Mutations in a minibinder against a DUF4188 domain-containing protein

The binder covers a mixed surface of helices, strands and loops on a DUF4188 domain-containing protein from Actinomycetes. Along the helical part, arginines lie among nonpolar side chains, while the neighbouring strands and loops contribute aromatic, aliphatic and proline residues.

Target sequence: MADPQAVNMYRLTVAGPPGTRPEKGAVSGRHAADTDGDVTLFLIGLRLNRWRSIGAGLRVVRAMLRLLAGLHDDHESGYRGHRILFGPSPREVMVLQYWDGEDRLRAFATDPGHEHREAWRMFEQMARSGQGVGLWHEIYRVPPGGASSFYRDTPPIGLAAVAGLAPKPRGRRIRAHT

Starting design: MTEEEKDAQLLRLWRELLRAWENGIPVTVDVEYGKDENGNPYARITITDADGKVLLSIILYLDDDDDQ

The predicted pose of the binder on its target:
Amino acid sequence: MADPQAVNMYRLTVAGPPGTRPEKGAVSGRHAADTDGDVTLFLIGLRLNRWRSIGAGLRVVRAMLRLLAGLHDDHESGYRGHRILFGPSPREVMVLQYWDGEDRLRAFATDPGHEHREAWRMFEQMARSGQGVGLWHEIYRVPPGGASSFYRDTPPIGLAAVAGLAPKPRGRRIRAHT
Amino acid sequence: MTEEEKDAQLLRLWRELLRAWENGIPVTVDVEYGKDENGNPYARITITDADGKVLLSIILYLDDDDDQ
């Protein structure tokens, strides 16, 4: 039996905005994401608190994938991409989403379109009913200058998957914190 | 694709991830979105090992069962 303290390899891929696919191969050398911020992060997660509730968990995951597929096709929403994270236990999955702004995310969340309502309704029902599925979300506004990143010998993942990679110059000045 | 078939495909995916977790096997999960000839949205979900060998590849249709 695998060591339960070892969080081995759930690996993640990013399905980016329509018309893009994340690079699969490692990019040699030192890089940063080609942005220093001005992005909104939306984290939404599911924890299967009881194994008997896996049917409910699967329905939430499918609803989320449906939302993400719709965003993949929507060039005007302000959505930039996402990354699906499995783990650290087999009970947990999270989606990290990158958005142009909190206003754009909120406009999407309140849009009366069929796909948004169905998935959001299912999410709310799970939160209210306590059917052995825990749900959570967090929203972070990252101002210009608020993001710092580093990539070496990896594909463009995470923020780099949505903003691209740029070589990381040596001796970069560190901005004063106020 | 029926709701039962959709659930079965996701369960295949979950079982393969659980097997990898239990055995300490590093895997990559890729999700590609698309639409078929009739405009029905789907996700292709592929699990590969560290050597690039495909362990599982499924097609999951993402629309509701419209015959309801």
């Amino acid at each position: 039996m695998a060591d339960p303290q070892a969080v081995n390899m759930y690996r993640l891929t990013v399905a980016g905005p329509p018309g893009t696919r994340p690079e699969k191969g490692a990019v040699s050398g030192r890089h940063a994401a080609d942005t220093d911020g001005d992005v909104t992060l939306f984290l939404i997660g599911l924890r299967l608190n009881r194994w008997r509730s896996i049917g409910a968990g699967l329905r939430v995951v499918r609803a989320m994938l449906r939302l993400l597929a719709g965003l993949h096709d929507d060039h005007e929403s302000g959505y930039r991409g996402h990354r699906i994270l499995f783990g650290p236990s087999p009970r947990e999955v999270m989606v990290l989403q990158y958005w142009d702004g909190e206003d754009r995310l909120r406009a999407f969340a309140t849009d009366p379109g069929h796909e948004h309502r169905e998935a959001w309704r299912m999410f709310e029902q799970m939160a209210r009913s306590g059917q052995g599925v825990g749900l959570w979300h967090e929203i972070y506004r990252v101002p210009p200058g608020g993001a710092s990143s580093f990539y070496r010998d990896t594909p463009p993942i995470g923020l780099a998957a949505v903003a691209g990679l740029a070589p990381k110059p040596r001796g970069r000045r560190i901005r004063a914190h106020t | 694709m029926t709701e039962e078939e959709k659930d079965a495909q996701l369960l295949r995916l979950w079982r393969e991830l659980l097997r990898a977790w239990e055995n300490g096997i590093p895997v990559t999960v890729d999700v590609e979105y698309g639409k078929d000839e009739n405009g029905n949205p789907y996700a292709r979900i592929t699990i590969t090992d560290a050597d690039g060998k495909v362990l599982l590849s499924i097609i999951l249709y993402l629309d509701d069962d419209d015959d309801q």

The 68-residue binder meets this surface through its first helix, its first and third strands, and adjoining loops. All structures and effects on binding come from a prediction model, so they are presumably sensible estimates, but none is measured. Each mutant is made from the best design so far and compared with it, and mutations are carried forward only where stated.

1. L18->W, in the binder's first helix, leaves predicted affinity about the same. The leucine rests on target P90, and the tryptophan keeps this contact while reaching target R91. Covering more of this loop brings no evident gain.

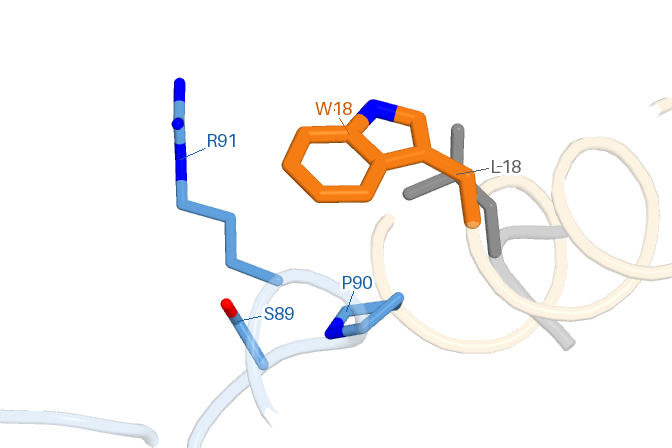
L18->W beside target S89, P90 and R91, with the old side chain in gray, the new one in orange and target residues in blue. Only one of the repeated predictions is pictured each time, with dashes for its possible hydrogen bonds; some don't hold up in repeat predictions, and the text doesn't count them.

2. With E3->L, near the start of the first helix, the ranking is essentially unchanged. The glutamate forms a salt bridge with target R62, which the leucine only grazes. Binder D67 picks up salt bridges with target R62 and R66, possibly offsetting the loss.

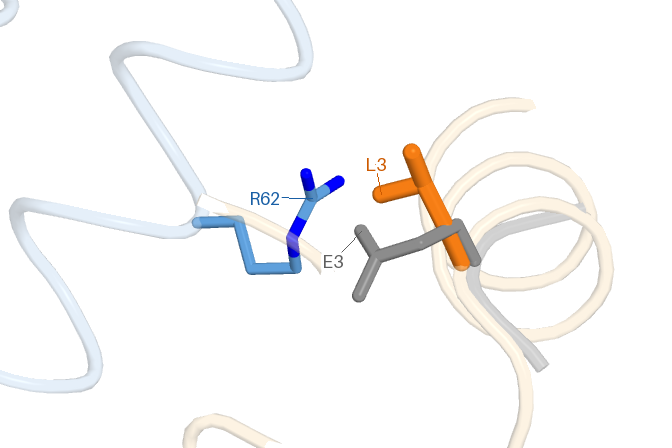
E3->L beside target R62.

3. D64->K, in the binder's C-terminal loop, ranks about level. The aspartate lies against target R66, whereas the lysine just brushes target R66 and E115. Such loose contact may explain why reversing the charge matters little.

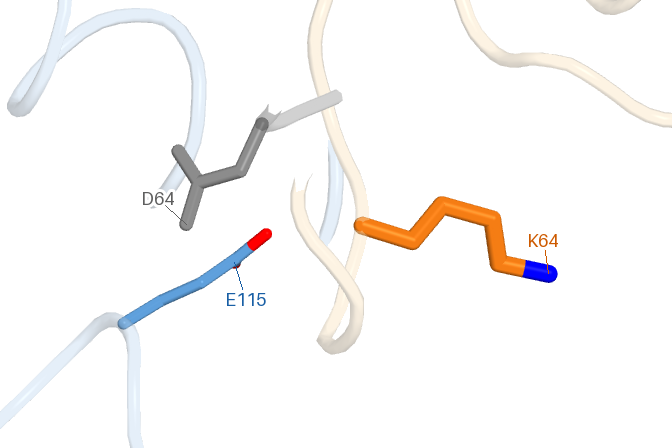
D64->K near target E115, with the old binder superimposed on the new pose.

4. T28->Y, in the first strand, has no clear effect on predicted affinity. The threonine contacts target R11, while the larger tyrosine meets target V7 and E23. The binder shifts, and its L62 loses a backbone hydrogen bond to target R66.

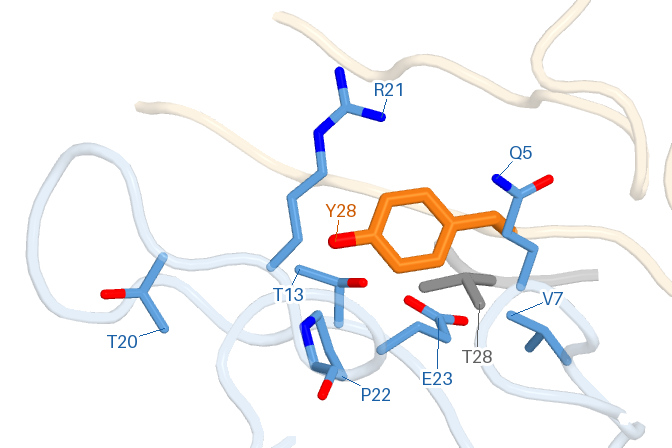
T28->Y with target Q5, V7, T13 and T20 to E23.

5. The helix mutant L18->V ranks much like the best design so far. Although smaller than leucine, valine still touches target P90 and also meets target W51, so this site appears undemanding about size.

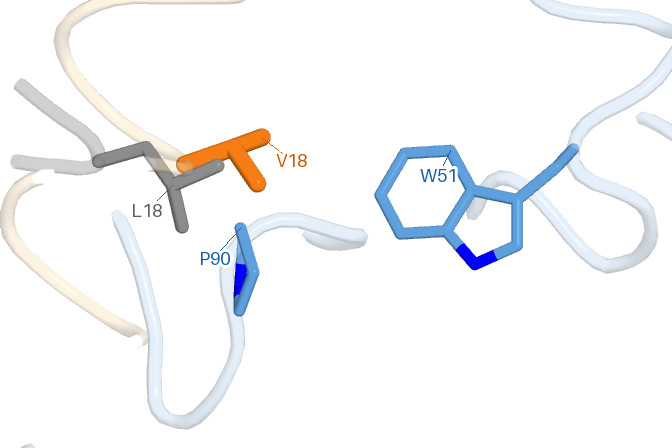
L18->V with target W51 and P90.

6. Combining T28->W in the first strand with I45->D in the second decreases predicted affinity. Beforehand, binder T28 contacts target R11 and binder I45 skims target L65. The mutant cannot be placed reliably, so its contacts are unknown. A charge replacing isoleucine could disturb nonpolar packing, but neither mutation is tested alone.

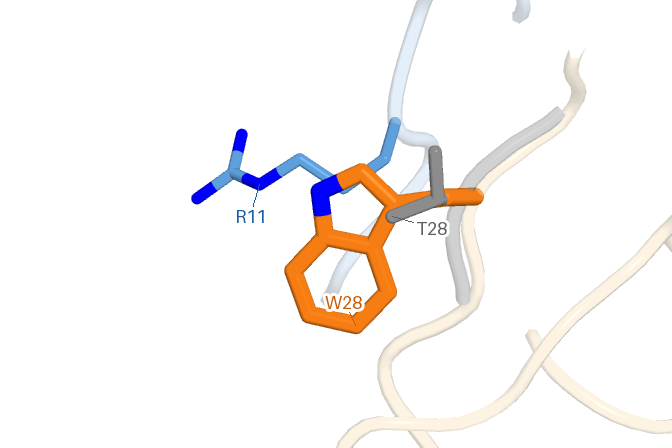
T28->W near target R11, with the mutant superimposed on the earlier design's pose.

7. E22->R in the first helix and V27->R in the following loop together leave the ranking about where it is. Neither side chain at binder position 22 engages the target consistently. Binder V27 makes a backbone hydrogen bond with target M9, whereas the arginine finds no lasting partner. In the shifted pose, binder V31 pairs with the backbone of target L12 and T13, perhaps compensating for this loss and for others at target F86, H72 and H82.

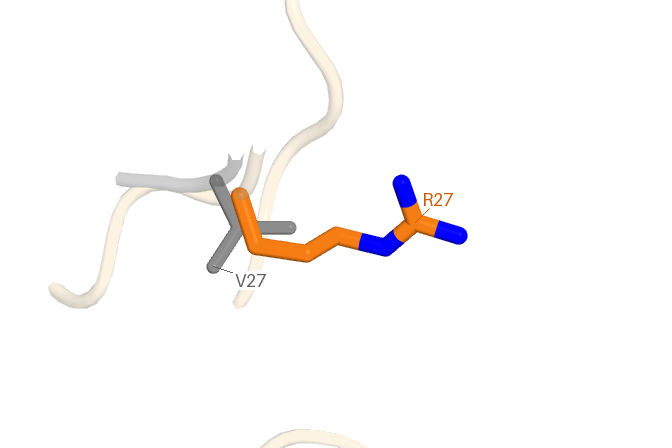
V27->R, with the old binder superimposed on the new pose.

8. Predicted affinity holds steady with L18->Y in the first helix. Tyrosine rests on target P90 as leucine does, and the pose adjusts so that binder W14 also lies against that proline. The phenol ring offers no apparent advantage.

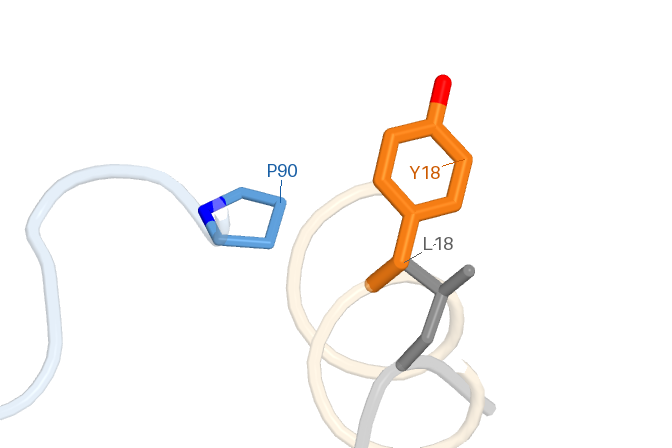
L18->Y beside target P90.

9. K6->I, in the first helix, greatly increases predicted affinity. The lysine lies against target R62, bringing like charges together. Isoleucine keeps the contact without the charge, which probably relieves repulsion and suits the aliphatic stem of the arginine. Binder E3 gains packing with target R62 and a salt bridge with target R66, while binder L10 and L60 lose touch with target L58 and R62, respectively. This mutant becomes the best design so far.

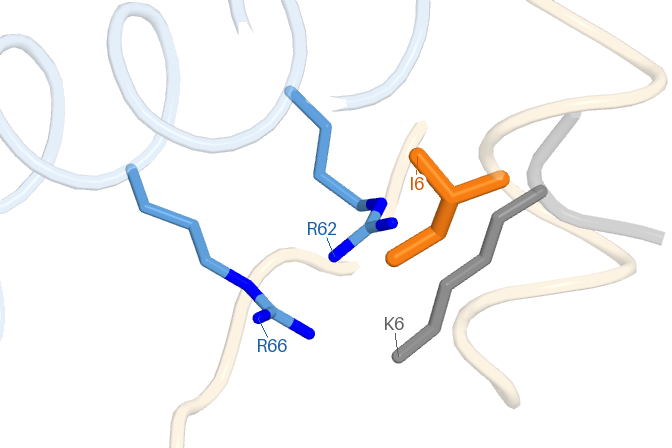
K6->I with target R62 and R66.

10. W14->M, midway along the first helix, ranks worse. The tryptophan sits against target L48, W51, I54 and L58 and hydrogen bonds to the backbone of target P90. Of these, methionine retains only I54, and the binder shifts, its L17 leaving target F86. A slim, flexible side chain probably covers this hydrophobic patch less well than an aromatic ring, and new salt bridges to target R11 and K24 do not make up the difference.

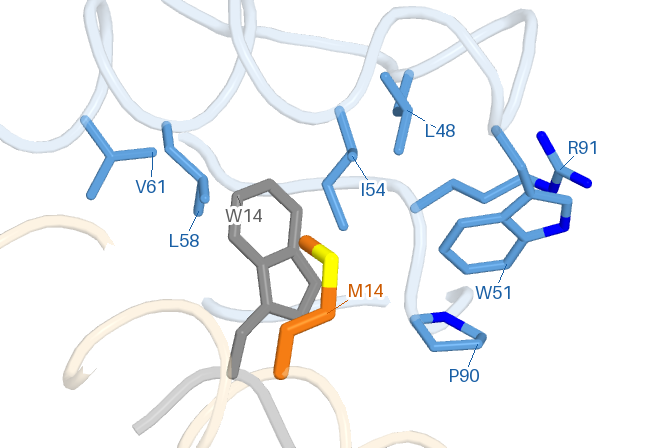
W14->M with target L48, W51, I54, L58, V61, P90 and R91.

11. Predicted affinity increases when E3->N and W14->F are made together in the first helix. The asparagine replaces the glutamate's salt bridges to target R62 and R66 with hydrogen bonds. In a shifted pose, the phenylalanine contacts target W51, I54 and P90, giving up target L48, L58 and the tryptophan's hydrogen bond. Binder V31 also meets target I84. A compact ring may let the binder settle more favorably, but the contributions of the mutations cannot be separated. Both are carried forward.

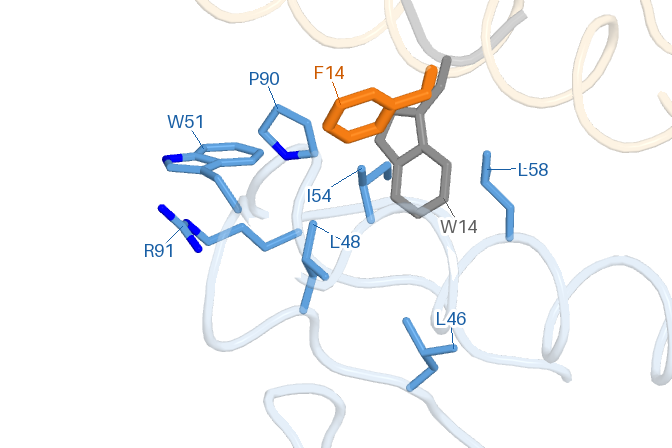
W14->F with target L46, L48, W51, I54, L58, P90 and R91.

12. L10->Y in the first helix, paired with R44->F in the second strand, ranks far worse. The leucine fits against target V61 and R62, and the tyrosine extends to target L65 as well. The phenylalanine reaches target M9, where the arginine has no stable partner. The binder moves, its N3 and D7 lose their packing against target R62, and its N3 no longer hydrogen bonds to target R66. Extra bulk at position 10 may displace the start of the helix, although either mutation could contribute.

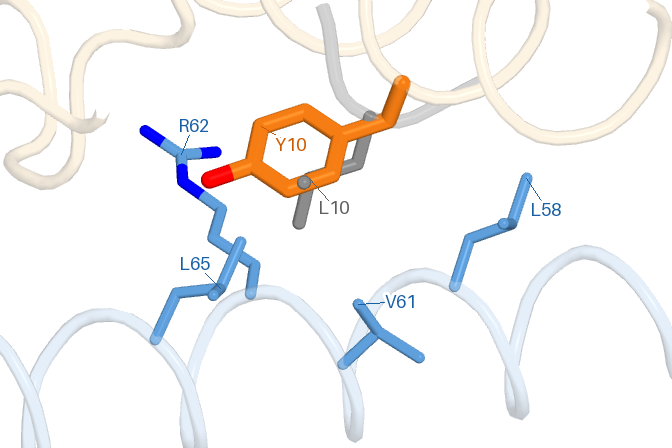
L10->Y with target L58, V61, R62 and L65.

13. L10->F alone sharply decreases predicted affinity. Whereas the leucine sits against target V61 and R62, the mutant has no dependable pose from which to read contacts. The result suggests that an aromatic ring fits poorly between these binder and target helices, which would also account for mutant 12.

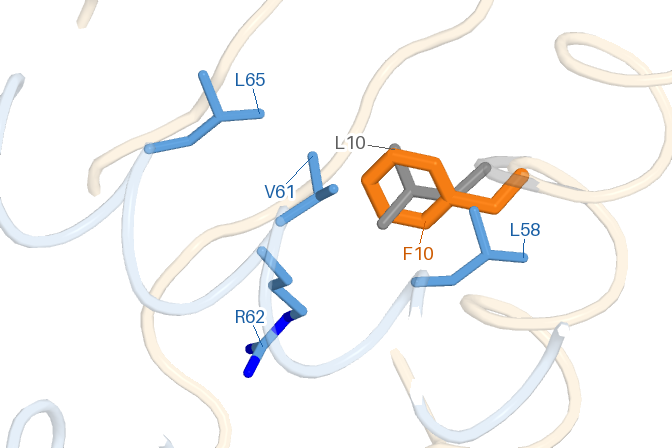
L10->F with target L58, V61, R62 and L65.

14. L18->Y, now in a helix carrying N3, I6 and F14, again makes little difference to the ranking. The tyrosine adds target W51 to the leucine's contact with target P90. As the pose shifts, binder L62 gains a backbone hydrogen bond to target R66 and binder V31 parts from target I84.

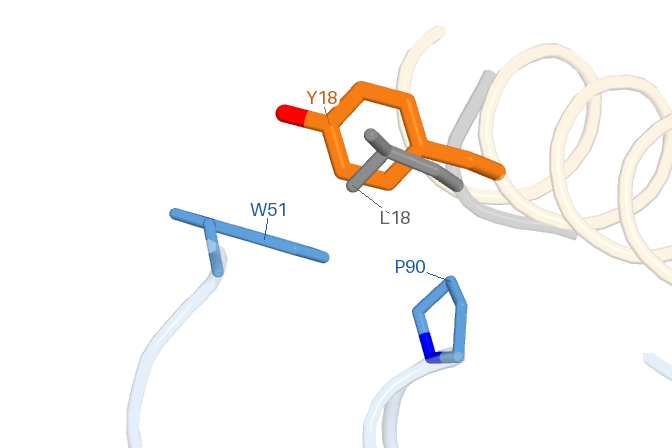
L18->Y with target W51 and P90.

15. W21->F, near the end of the first helix, gives similar predicted affinity. The tryptophan spans target P88, S89 and P90, while the smaller ring touches only P90, which binder F14 leaves as the pose changes. Broad coverage of this loop seems dispensable.

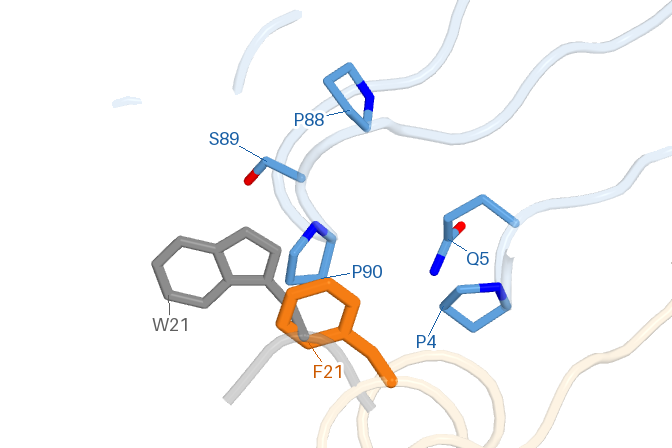
W21->F with target P4, Q5, P88, S89 and P90.

16. L62->A, in the C-terminal loop, ranks on a par with the best design so far. The leucine lies against target L65 and R66, and in the shifted mutant the alanine meets target A69 instead. A new salt bridge between binder K35 and target D73 may help balance the lost packing.

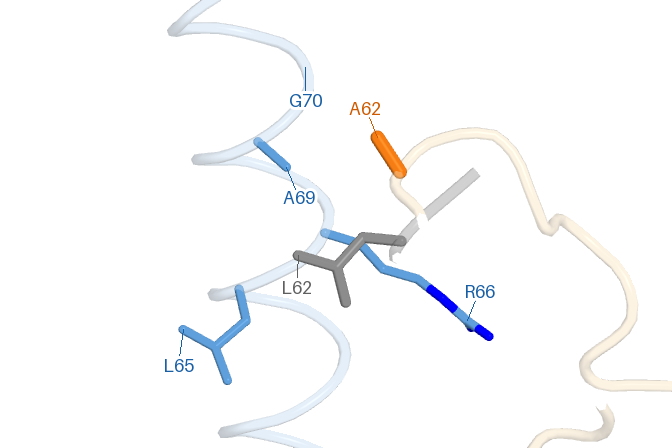
L62->A with target L65, R66, A69 and G70.

17. Y33->F, in the first strand, increases predicted affinity. The tyrosine contacts target L68, A69, H72 and H82 and hydrogen bonds to H82. Phenylalanine gives up that bond, keeps the packing and adds target L65. With the accompanying shift, binder F14 reaches target L48 and binder K35 forms a salt bridge with target D73. Removing the hydroxyl plausibly lets the ring sit better in this largely nonpolar site, and the mutation is kept.

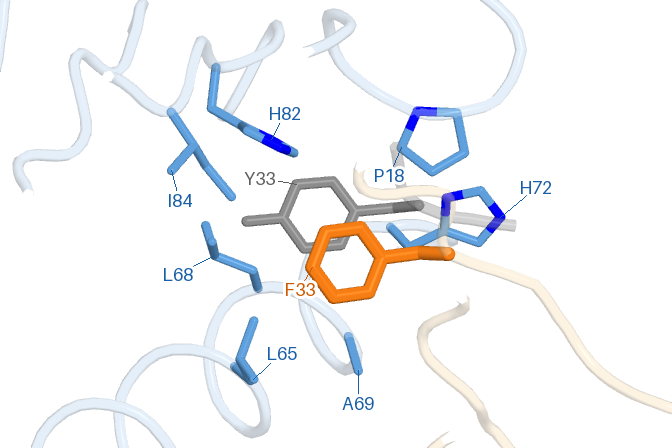
Y33->F with target P18, L65, L68, A69, H72, H82 and I84.

The best design overall is mutant 17, which carries E3->N, K6->I, W14->F and Y33->F. It ranks far better than the starting design, and its interface is predicted with confidence.

Final design: MTNEEIDAQLLRLFRELLRAWENGIPVTVDVEFGKDENGNPYARITITDADGKVLLSIILYLDDDDDQ

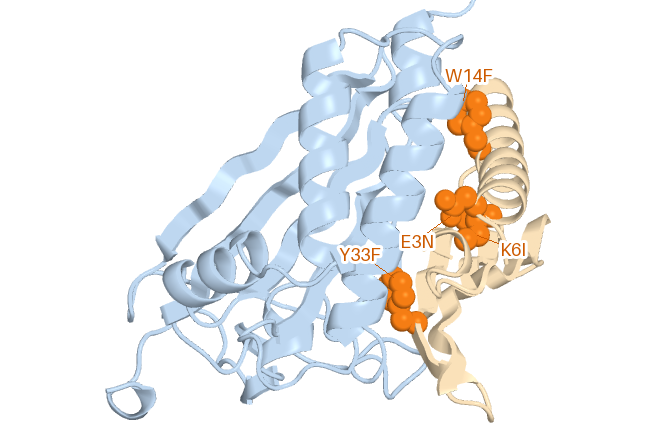
The final complex, with the target in pale blue, the binder in pale orange and side chains that differ from the start as orange spheres.

The predictions favor a binder whose first helix surrounds target R62 with compatible side chains. These are an uncharged aliphatic residue at position 6, where replacing lysine gives the largest gain, and leucine at position 10. Binder D7 supplies a salt bridge to this arginine and binder N3 hydrogen bonds to it, although the separate value of the asparagine is unknown.

Aromatic rings are favored at binder position 14, against target L48, I54 and P90, and at position 33, against target L65, L68, A69, H72 and H82. Phenylalanine serves at both without a side-chain hydrogen bond. The first strand adds backbone pairing through V29 and packing through V31, while binder positions 18, 21, 62 and 64 tolerate the substitutions tried without benefit. The predictions argue against a positive charge at position 6, an aromatic ring at 10, methionine at 14, and the combination of tryptophan at 28 with aspartate at 45.